The target is cobyrinic acid A,C-diamide synthase from Eubacteriales, possibly a single domain of it.

Target sequence: MLFSPVQDAVLPENIGGLYLPGGYPELYAKTLSENKTMLASIRQAVQAGLPTAAECGGFLYLGRSLEDADGKVWPMADVLPGDGIRVGRLVRFGYAEMTAKADSMLFCAGETLPIHEFHHWDSTANGTAFTACKNEKMQWECGFANENFYAGFPHLYWAGTPLPGRFVRAAERYSKTKG

Starting minibinder: QEEELLEKAKKRYRKLKELFDSHGIIIVILGPKEDFDEDELVLTPSPPSFFDPGDKDFERFILRYEERR

Co-folded model of the target and the binder:
């Protein structure tokens, strides 16, 4: 099901997870921010353990605030501590490898997987759950993760990998727990 | 060649969406639904996720696509 947090007041009932694949939330920052009941609904659901995977623009939406194209700052879901800031050029653009520091919903400790970053915004807190490596001279920390959660600038590769199955299993566990 | 690249990505996206739908995993579009073409969702919300890792044709394509916006 495709869902937009622009028009509805709260999340749908009886869902098993949220996938926020990205986009350009900075284009809609005011509209997203003004739907305060939806921001609260998402924050509460994620904090209650709703399985969540957020990439790039989805990661920015879950942060504290987001700068729009005009430099105005809008509160976001406030699940994560970072503020989305406009850089005006591609940041860490391209392919890299990402290694997980610990077990989490989508990753096993020590696992290295391909990623891609593609964004003109950055964050004041990119997370420390992973180490990304582009080459010998370019390495950084990124992402937030726990047993029900992944969020970060890195886009993940889903097709032909264990990631969809791991997300589905988390959703199944969550649905059984919630009844 | 770009058309083939996009069609492969769309097929992967639709397969993932079917799997997620059957398990109650909703896909969030960060904007009004009418501003998004479902056939182009592979470029807008998640440009690289449905392509092959390390695909240089994808990187050349997406850089040209970004320059036009």

Every structure and binding outcome here comes from computation rather than experiment.

The first round substitutes L19A, F51E, P53I and L63R into the starting binder. L19, in the first helix, rests on target P164 and V168, and L63, in the third, on target F93. In a loop, F51 grazes target Y157, while P53 lies against target P114 and Y157. The variant is predicted to bind worse. Its pose shifts, A19 and I53 hardly reach the target, and E51 and R63 make no lasting contact. Lost nonpolar packing is a likely cause.

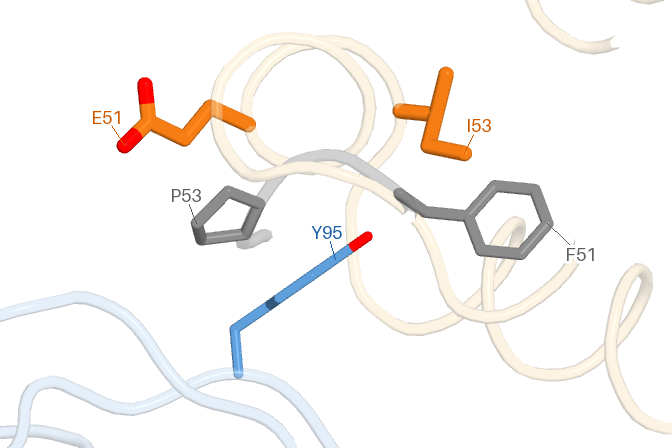
P53I and F51E near target Y95, with the old binder overlaid on the new pose, old side chains gray, new ones orange and target residues blue. These views use one predicted model apiece and draw its polar contacts as dashes; some don't hold up in repeat predictions, and the text doesn't count them.

Round 2 tries D21W, P32Q, P53Y and D55E. D21, in the first helix, hydrogen-bonds to the backbone of target M1. Among the loop residues, P32 touches target Y28, P53 meets target P114 and Y157, and the D55 backbone bonds to target Y95. This set comes out behind in the prediction. Q32 adds a hydrogen bond to target Q7, but W21 only brushes target M1, and Y53 and E55 disengage, which probably outweighs the gain.

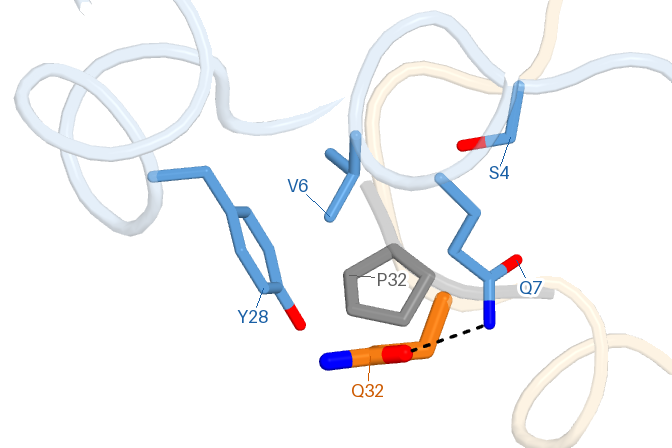
P32Q with target S4, V6, Q7 and Y28.

Round 3 combines V28I, K33R, P48A and S49A. V28, on the binder's strand, packs against target P5 and L20. In the loops, K33 touches target F3 and S4, P48 touches target H116 and H155, and S49 hydrogen-bonds to target E55 and L156. The substitutions are predicted to strengthen binding, and all join the incumbent, the best design so far. I28 keeps valine's contacts, while R33 engages target Q7 and forms a salt bridge with target D8. A48 sits against target H155 and Y157, and A49 makes backbone hydrogen bonds with target W158 and A159. The salt bridge may help, as may small side chains that let the loop approach closely.

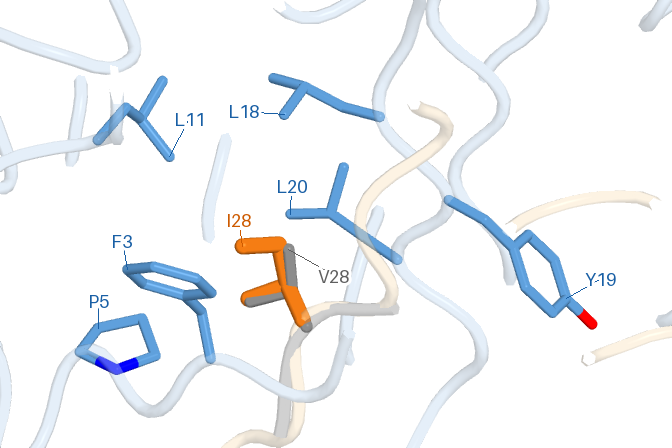
V28I among target F3, P5, L11, L18, Y19 and L20.

D35E, P45L and L63K make up round 4. The loop residue D35 hydrogen-bonds to target Y28, P45 in the second helix lies on target P21 and G22, and L63 touches target F93. Predicted binding is about unchanged, so the incumbent stays. Each replacement keeps the same partners, which may explain the tie. Even lysine can lay its hydrocarbon stem against an aromatic ring.

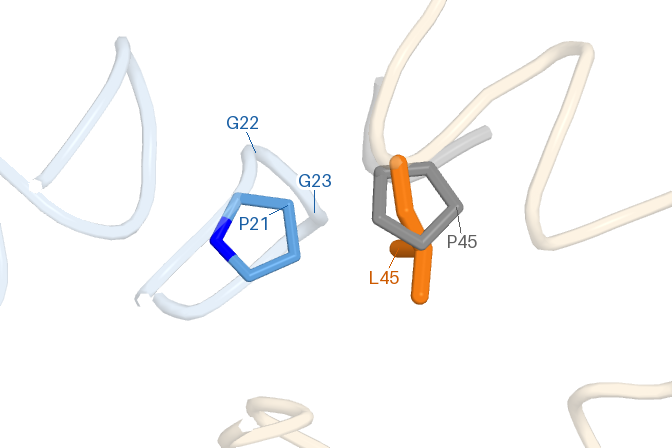
P45L beside target P21, G22 and G23.

Round 5 tests I29M, I62L and R69Q. I29, just past the strand, pairs its backbone with target F3 and touches target S4. I62, in the third helix, meets target F118, and the terminal R69 lies on target Y24. The prediction puts this variant behind. M29 keeps the backbone pairing but trades target S4 for L2, L62 holds its contact, and Q69 lets go. These modest changes point to no clear cause.

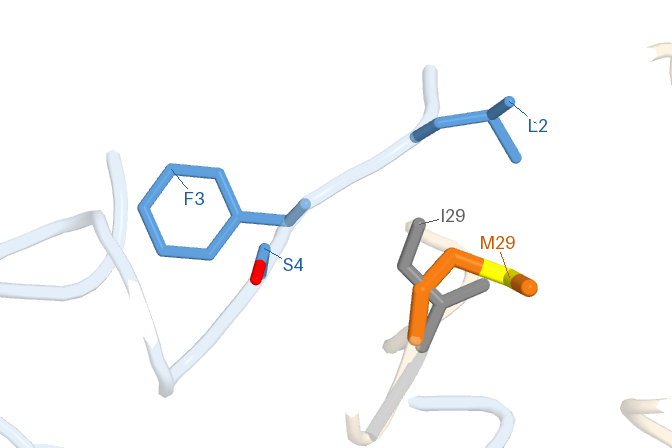
I29M with target L2, F3 and S4.

Next come I28K, I29G, S46D and R69Q. I28 packs on target P5 and L20, I29 pairs with target F3, the loop residue S46 hydrogen-bonds to target Y19, and R69 touches target Y24. Together the substitutions are predicted to weaken binding. D46 finds target H155, but K28 leaves its nonpolar partners, Q69 loses contact, and both G29 and binder I27 lose backbone bonds to target F3. A charge in a greasy site, next to a flexible glycine, plausibly loosens the strand.

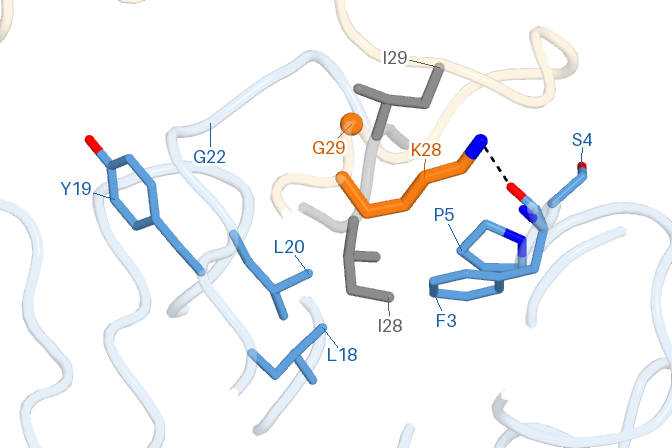
I28K and I29G near target F3, P5, Y19 and L20.

Round 7 introduces G24H, I25T and L41V. G24, just before the strand, makes backbone bonds with target G16 and G17. I25, on the strand, nestles among target G17, F167, V168 and A171, and L41 in the second helix touches target L2. This design is predicted to bind far worse. The pose moves, H24 loses the bond to target G17, T25 gives up target V168 and A171, and V41 makes only glancing contact. Threonine is probably too small and polar here, and the turn may need glycine's flexibility.

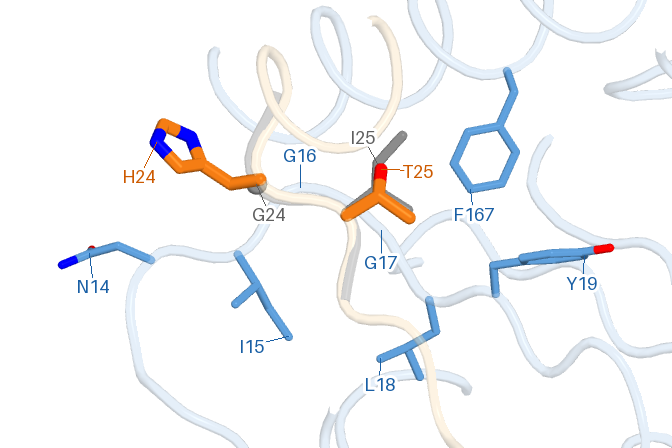
I25T and G24H near target G16, G17, L18 and F167.

In round 8 the substitutions are I27K, L30I, F51D and E66K. I27 pairs its backbone with target M1 and F3 and packs on target L2, Y19 and P21. The loop residue L30 contacts target P5, P25, G57 and Y61, F51 skims target Y157, and E66 in the third helix touches target F118 and H120. The variant falls far behind in the prediction. K27 loses target M1 and L2, I30 loses target G57, D51 disengages, and K66 retains only target F118. A charge amid the strand's nonpolar partners is a likely culprit.

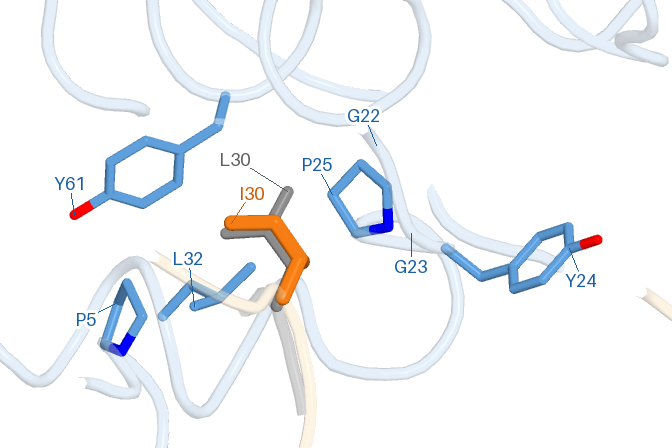
L30I among target P5, P25, Y61 and their neighbours.

Round 9 brings I27L, P32M, D35Y and R69T. I27 ties the strand to target M1, L2 and F3, P32 touches target V6 and Y28, D35 bonds to target Y28, and R69 rests on target Y24. These are predicted to weaken binding greatly. L27 still packs on target Y19 and P21 but loses its backbone pairing. M32 drops target V6, Y35 moves to target L2, and T69 detaches. Isoleucine's branching near the backbone favors strands, which may be why neither leucine nor lysine fully reproduces its contacts.

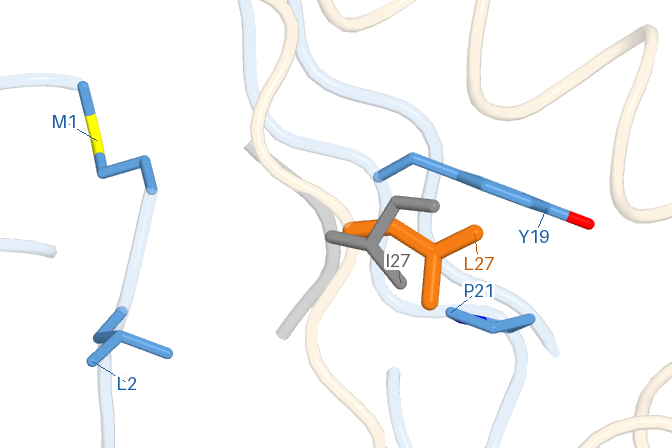
I27L with target M1, L2, Y19 and P21.

Round 10 applies Y13Q, H23Y and E66L. In the first helix, Y13 brushes target L2, while H23 packs on target V168 and E172 and hydrogen-bonds to the latter. E66 meets target F118 and H120. The result is predicted to bind worse. Y23 keeps the packing without the hydrogen bond, Q13 has no stable partner, and L66 retains only target F118. Histidine may simply place its donor better for the target's glutamate.

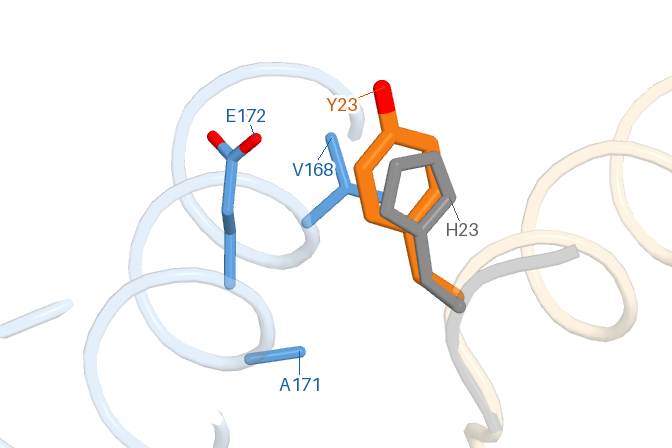
H23Y beside target V168, A171 and E172.

G31Q, P45L, S46A and E66K follow in round 11. The loop residue G31 bonds through its backbone to target S4, P45 lies on target P21 and G22, S46 bonds to target Y19, and E66 touches target F118 and H120. This combination comes out ahead in the prediction and becomes the incumbent. Q31 adds packing on target Y28, L45 extends over target G23 and Y24, and binder F36 now meets target L2 and S4. A46 gives up its hydrogen bond, and K66 keeps target F118. Broader packing probably helps, although P45L earlier appeared in a tie and E66K in a large loss, so neither earns credit alone.

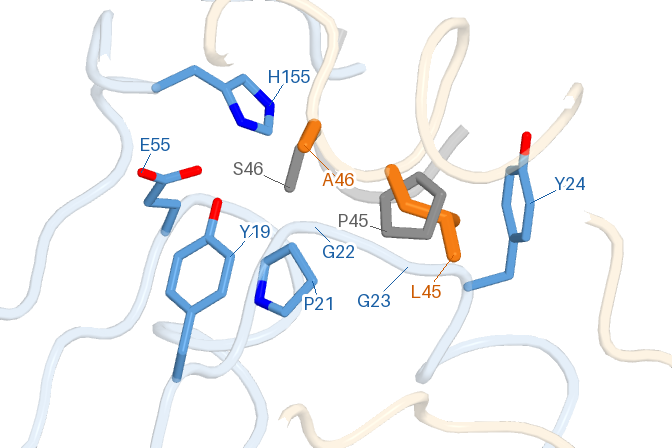
P45L and S46A near target Y19, P21, G22, G23, Y24 and H155.

Round 12 examines I29Q, A48I, P53R and R69K. I29 pairs with target F3, A48 sits against target H155 and Y157, P53 touches target P114 and Y157, and R69 grazes target Y24 and L27. The substitutions are predicted to weaken binding. Q29 keeps its pairing, K69 loses touch, and R53 gains a salt bridge with target E97. However, I48 moves to target W158, and binder A49 loses backbone bonds to target L156 and W158. The bulkier residue may be prying the loop away.

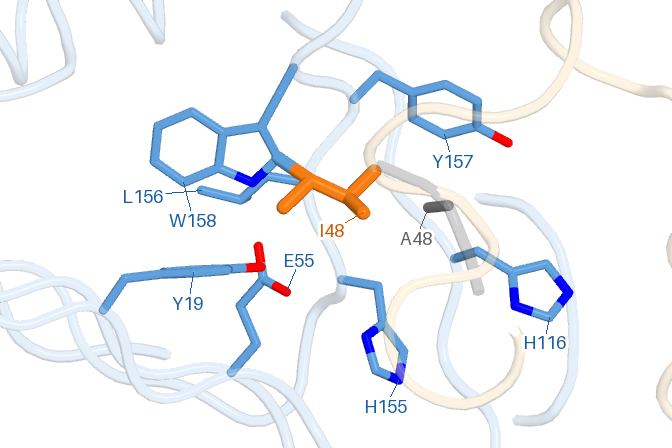
A48I near target H155, L156, Y157 and W158.

For round 13, the binder takes L16A, D21I, P32L and R33K. L16, in the first helix, packs on target W158 and P164, and D21 bonds to target M1. P32 touches target V6 and Y28, while R33 hydrogen-bonds to target Q7 and pairs with target D8. The design is predicted to bind much worse. The pose shifts and A16 loses contact. L32 keeps its partners, but I21 and K33 merely pack, without their predecessors' polar bonds. Loosening both helix and loop probably explains the drop, and positive charge alone does not preserve the salt bridge.

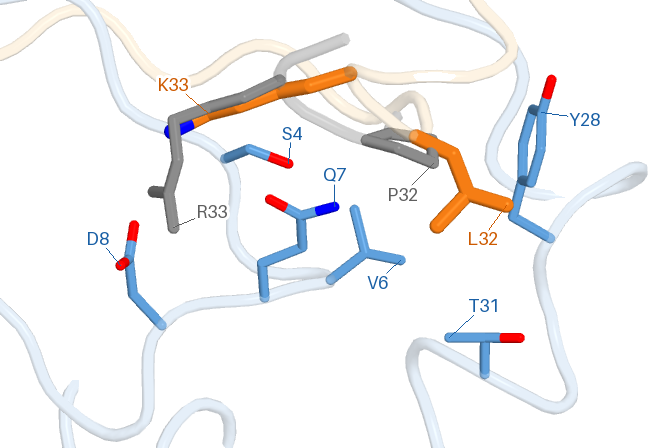
P32L and R33K with target S4, V6, Q7, D8 and Y28.

Round 14 makes Q31V, R33S and A48H. Q31 engages target S4 and Y28, R33 holds target Q7 and D8, and A48 meets target H155 and Y157. The prediction leaves this variant well behind. V31 keeps its contacts and H48 adds a hydrogen bond to target H116, but S33 is too short to replace arginine, and binder L45 loses its backbone bond to target G22. The missing salt bridge and crowding at position 48 could both contribute.

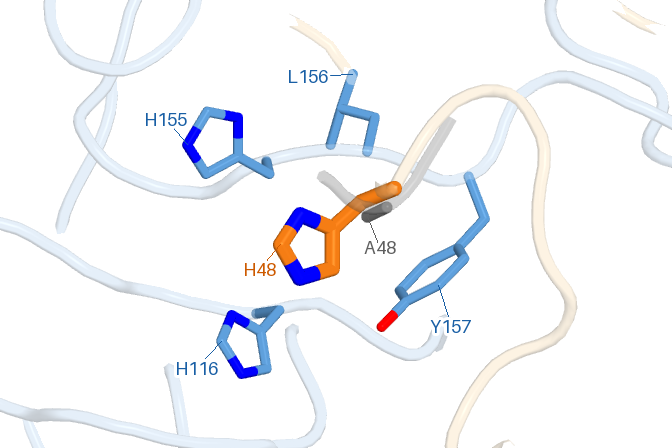
A48H among target H116, H155, L156 and Y157.

Round 15 enlarges side chains with L16F, F20Y, G24D and L30Y. L16 touches target W158 and P164, and its helix neighbour F20 packs on target Y19, W158 and F167. G24 pairs with target G16 and G17, and L30 contacts target P5, P25 and Y61. The variant is predicted to bind worse. Y30 gains hydrogen bonds to the backbone of target P21 and G58 but leaves target P5. F16 loses target P164, Y20 loses target W158, and D24 loses target G17. These sites seem to fit the smaller originals more closely.

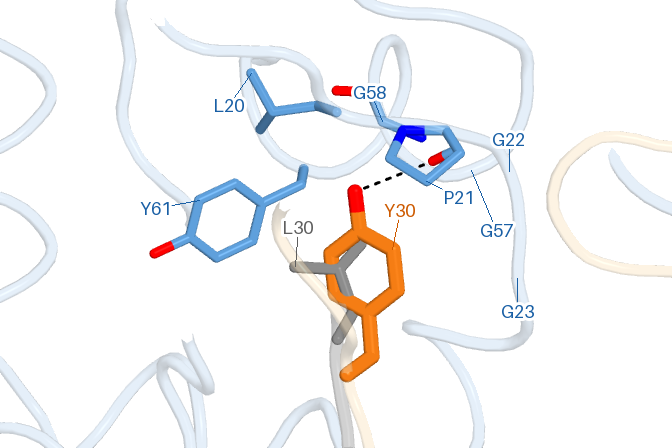
L30Y near target P21, G22, G23, G58 and Y61.

Round 16 consists of K15E, D35E and F58A. K15, in the first helix, has no regular target partner, D35 bonds to target Y28, and F58 in the third helix skims target H116 and Y157. This set is predicted to strengthen binding and is carried forward as the incumbent. E35 keeps the hydrogen bond, neither E15 nor A58 holds a contact, and binder I28 gains packing on target F3. The contacts offer little explanation for the improvement.

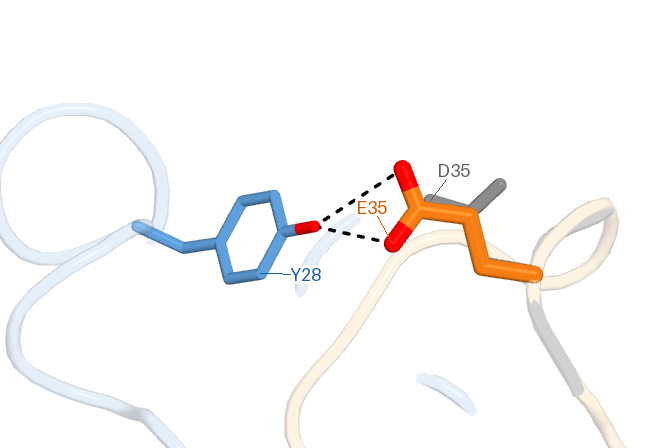
D35E beside target Y28.

E35H, E40K, A48I and F51N enter in round 17. E35 bonds to target Y28, E40 in the second helix brushes target Y24, A48 lies on target H155 and Y157, and F51 grazes target Y157. They come out far behind in the prediction. H35 and N51 behave much like their predecessors, K40 disengages, and I48 trades target H155 for H116. Binder T44 and L45 lose hydrogen bonds to target Y24 and G22, respectively, again suggesting that bulk at position 48 disturbs its neighbours.

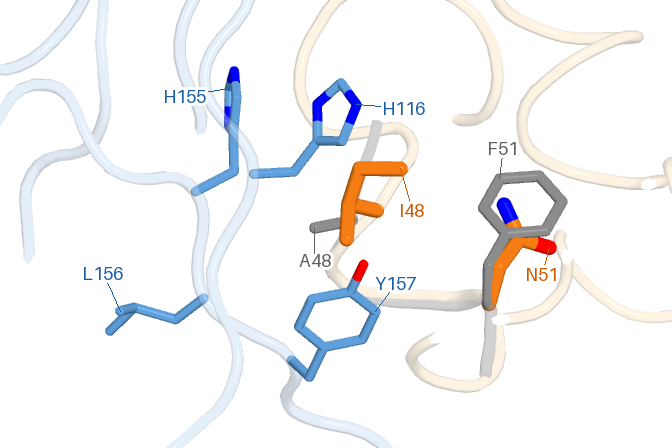
A48I and F51N with target H116, H155, L156 and Y157.

Round 18 tries D21N, G24F, E34I and F50L. D21 bonds to target M1, and G24 to target G16 and G17. In the loops, E34 hydrogen-bonds to target Q7 and F50 skims target A159. The substitutions are predicted to weaken binding sharply, leaving the incumbent in place. N21, F24 and L50 keep those contacts, but I34 cannot make glutamate's hydrogen bond, and binder L16 and K17 lose target W158 and L2, respectively. Strain from replacing glycine may unsettle the first helix, though no variant isolates it.

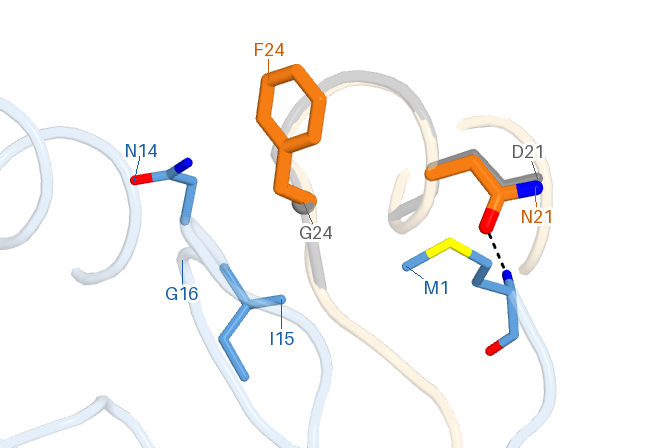
G24F and D21N near target M1, N14, I15 and G16.

The best design is the round 16 incumbent, which accumulates the substitutions of rounds 3, 11 and 16 and is predicted to bind far better than the start, with a confidently modelled interface.

Final sequence: QEEELLEKAKKRYRELKELFDSHGIIIIILQPREEFDEDELVLTLAPAAFFDPGDKDAERFILRYKERR

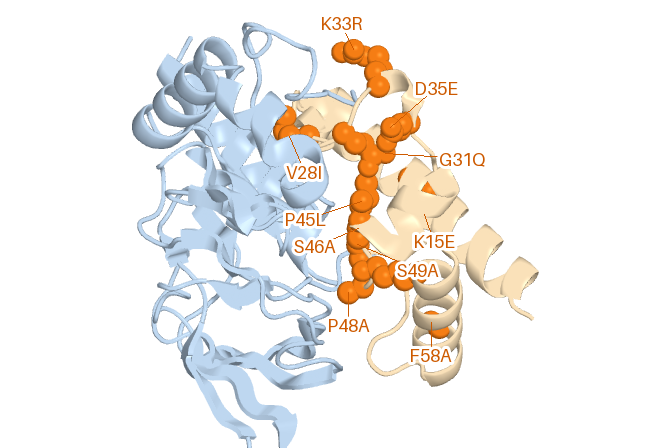
The final complex, with the target pale blue, the binder pale orange and side chains that differ from the start as orange spheres.

For this target, the predictions favor a binder strand of branched nonpolar residues, I25 through I28, with backbone pairing to target M1, F3, G17 and Y19, preceded by G24 and followed by I29 and L30. On the first helix, they favor L16 and F20 against the hydrophobic patch around target W158 and F167, with D21 and H23 hydrogen-bonding to target M1 and E172. In the loop after the strand, R33 and E34 suit target Q7 and D8, while Q31, P32 and E35 gather around target Y28. Binder L45 covers target P21 through Y24, small residues at 48 and 49 let the backbone approach target L156 through A159, and P53 rests on target P114 and Y157. The third helix adds packing on target F93 and F118.

Although substitutions were always made in groups, the predictions argue against charged or polar side chains in the strand, replacing G24 or P53, shortening R33, and adding bulk at position 48. A new hydrogen bond or salt bridge seldom seems to repay lost packing or backbone pairing.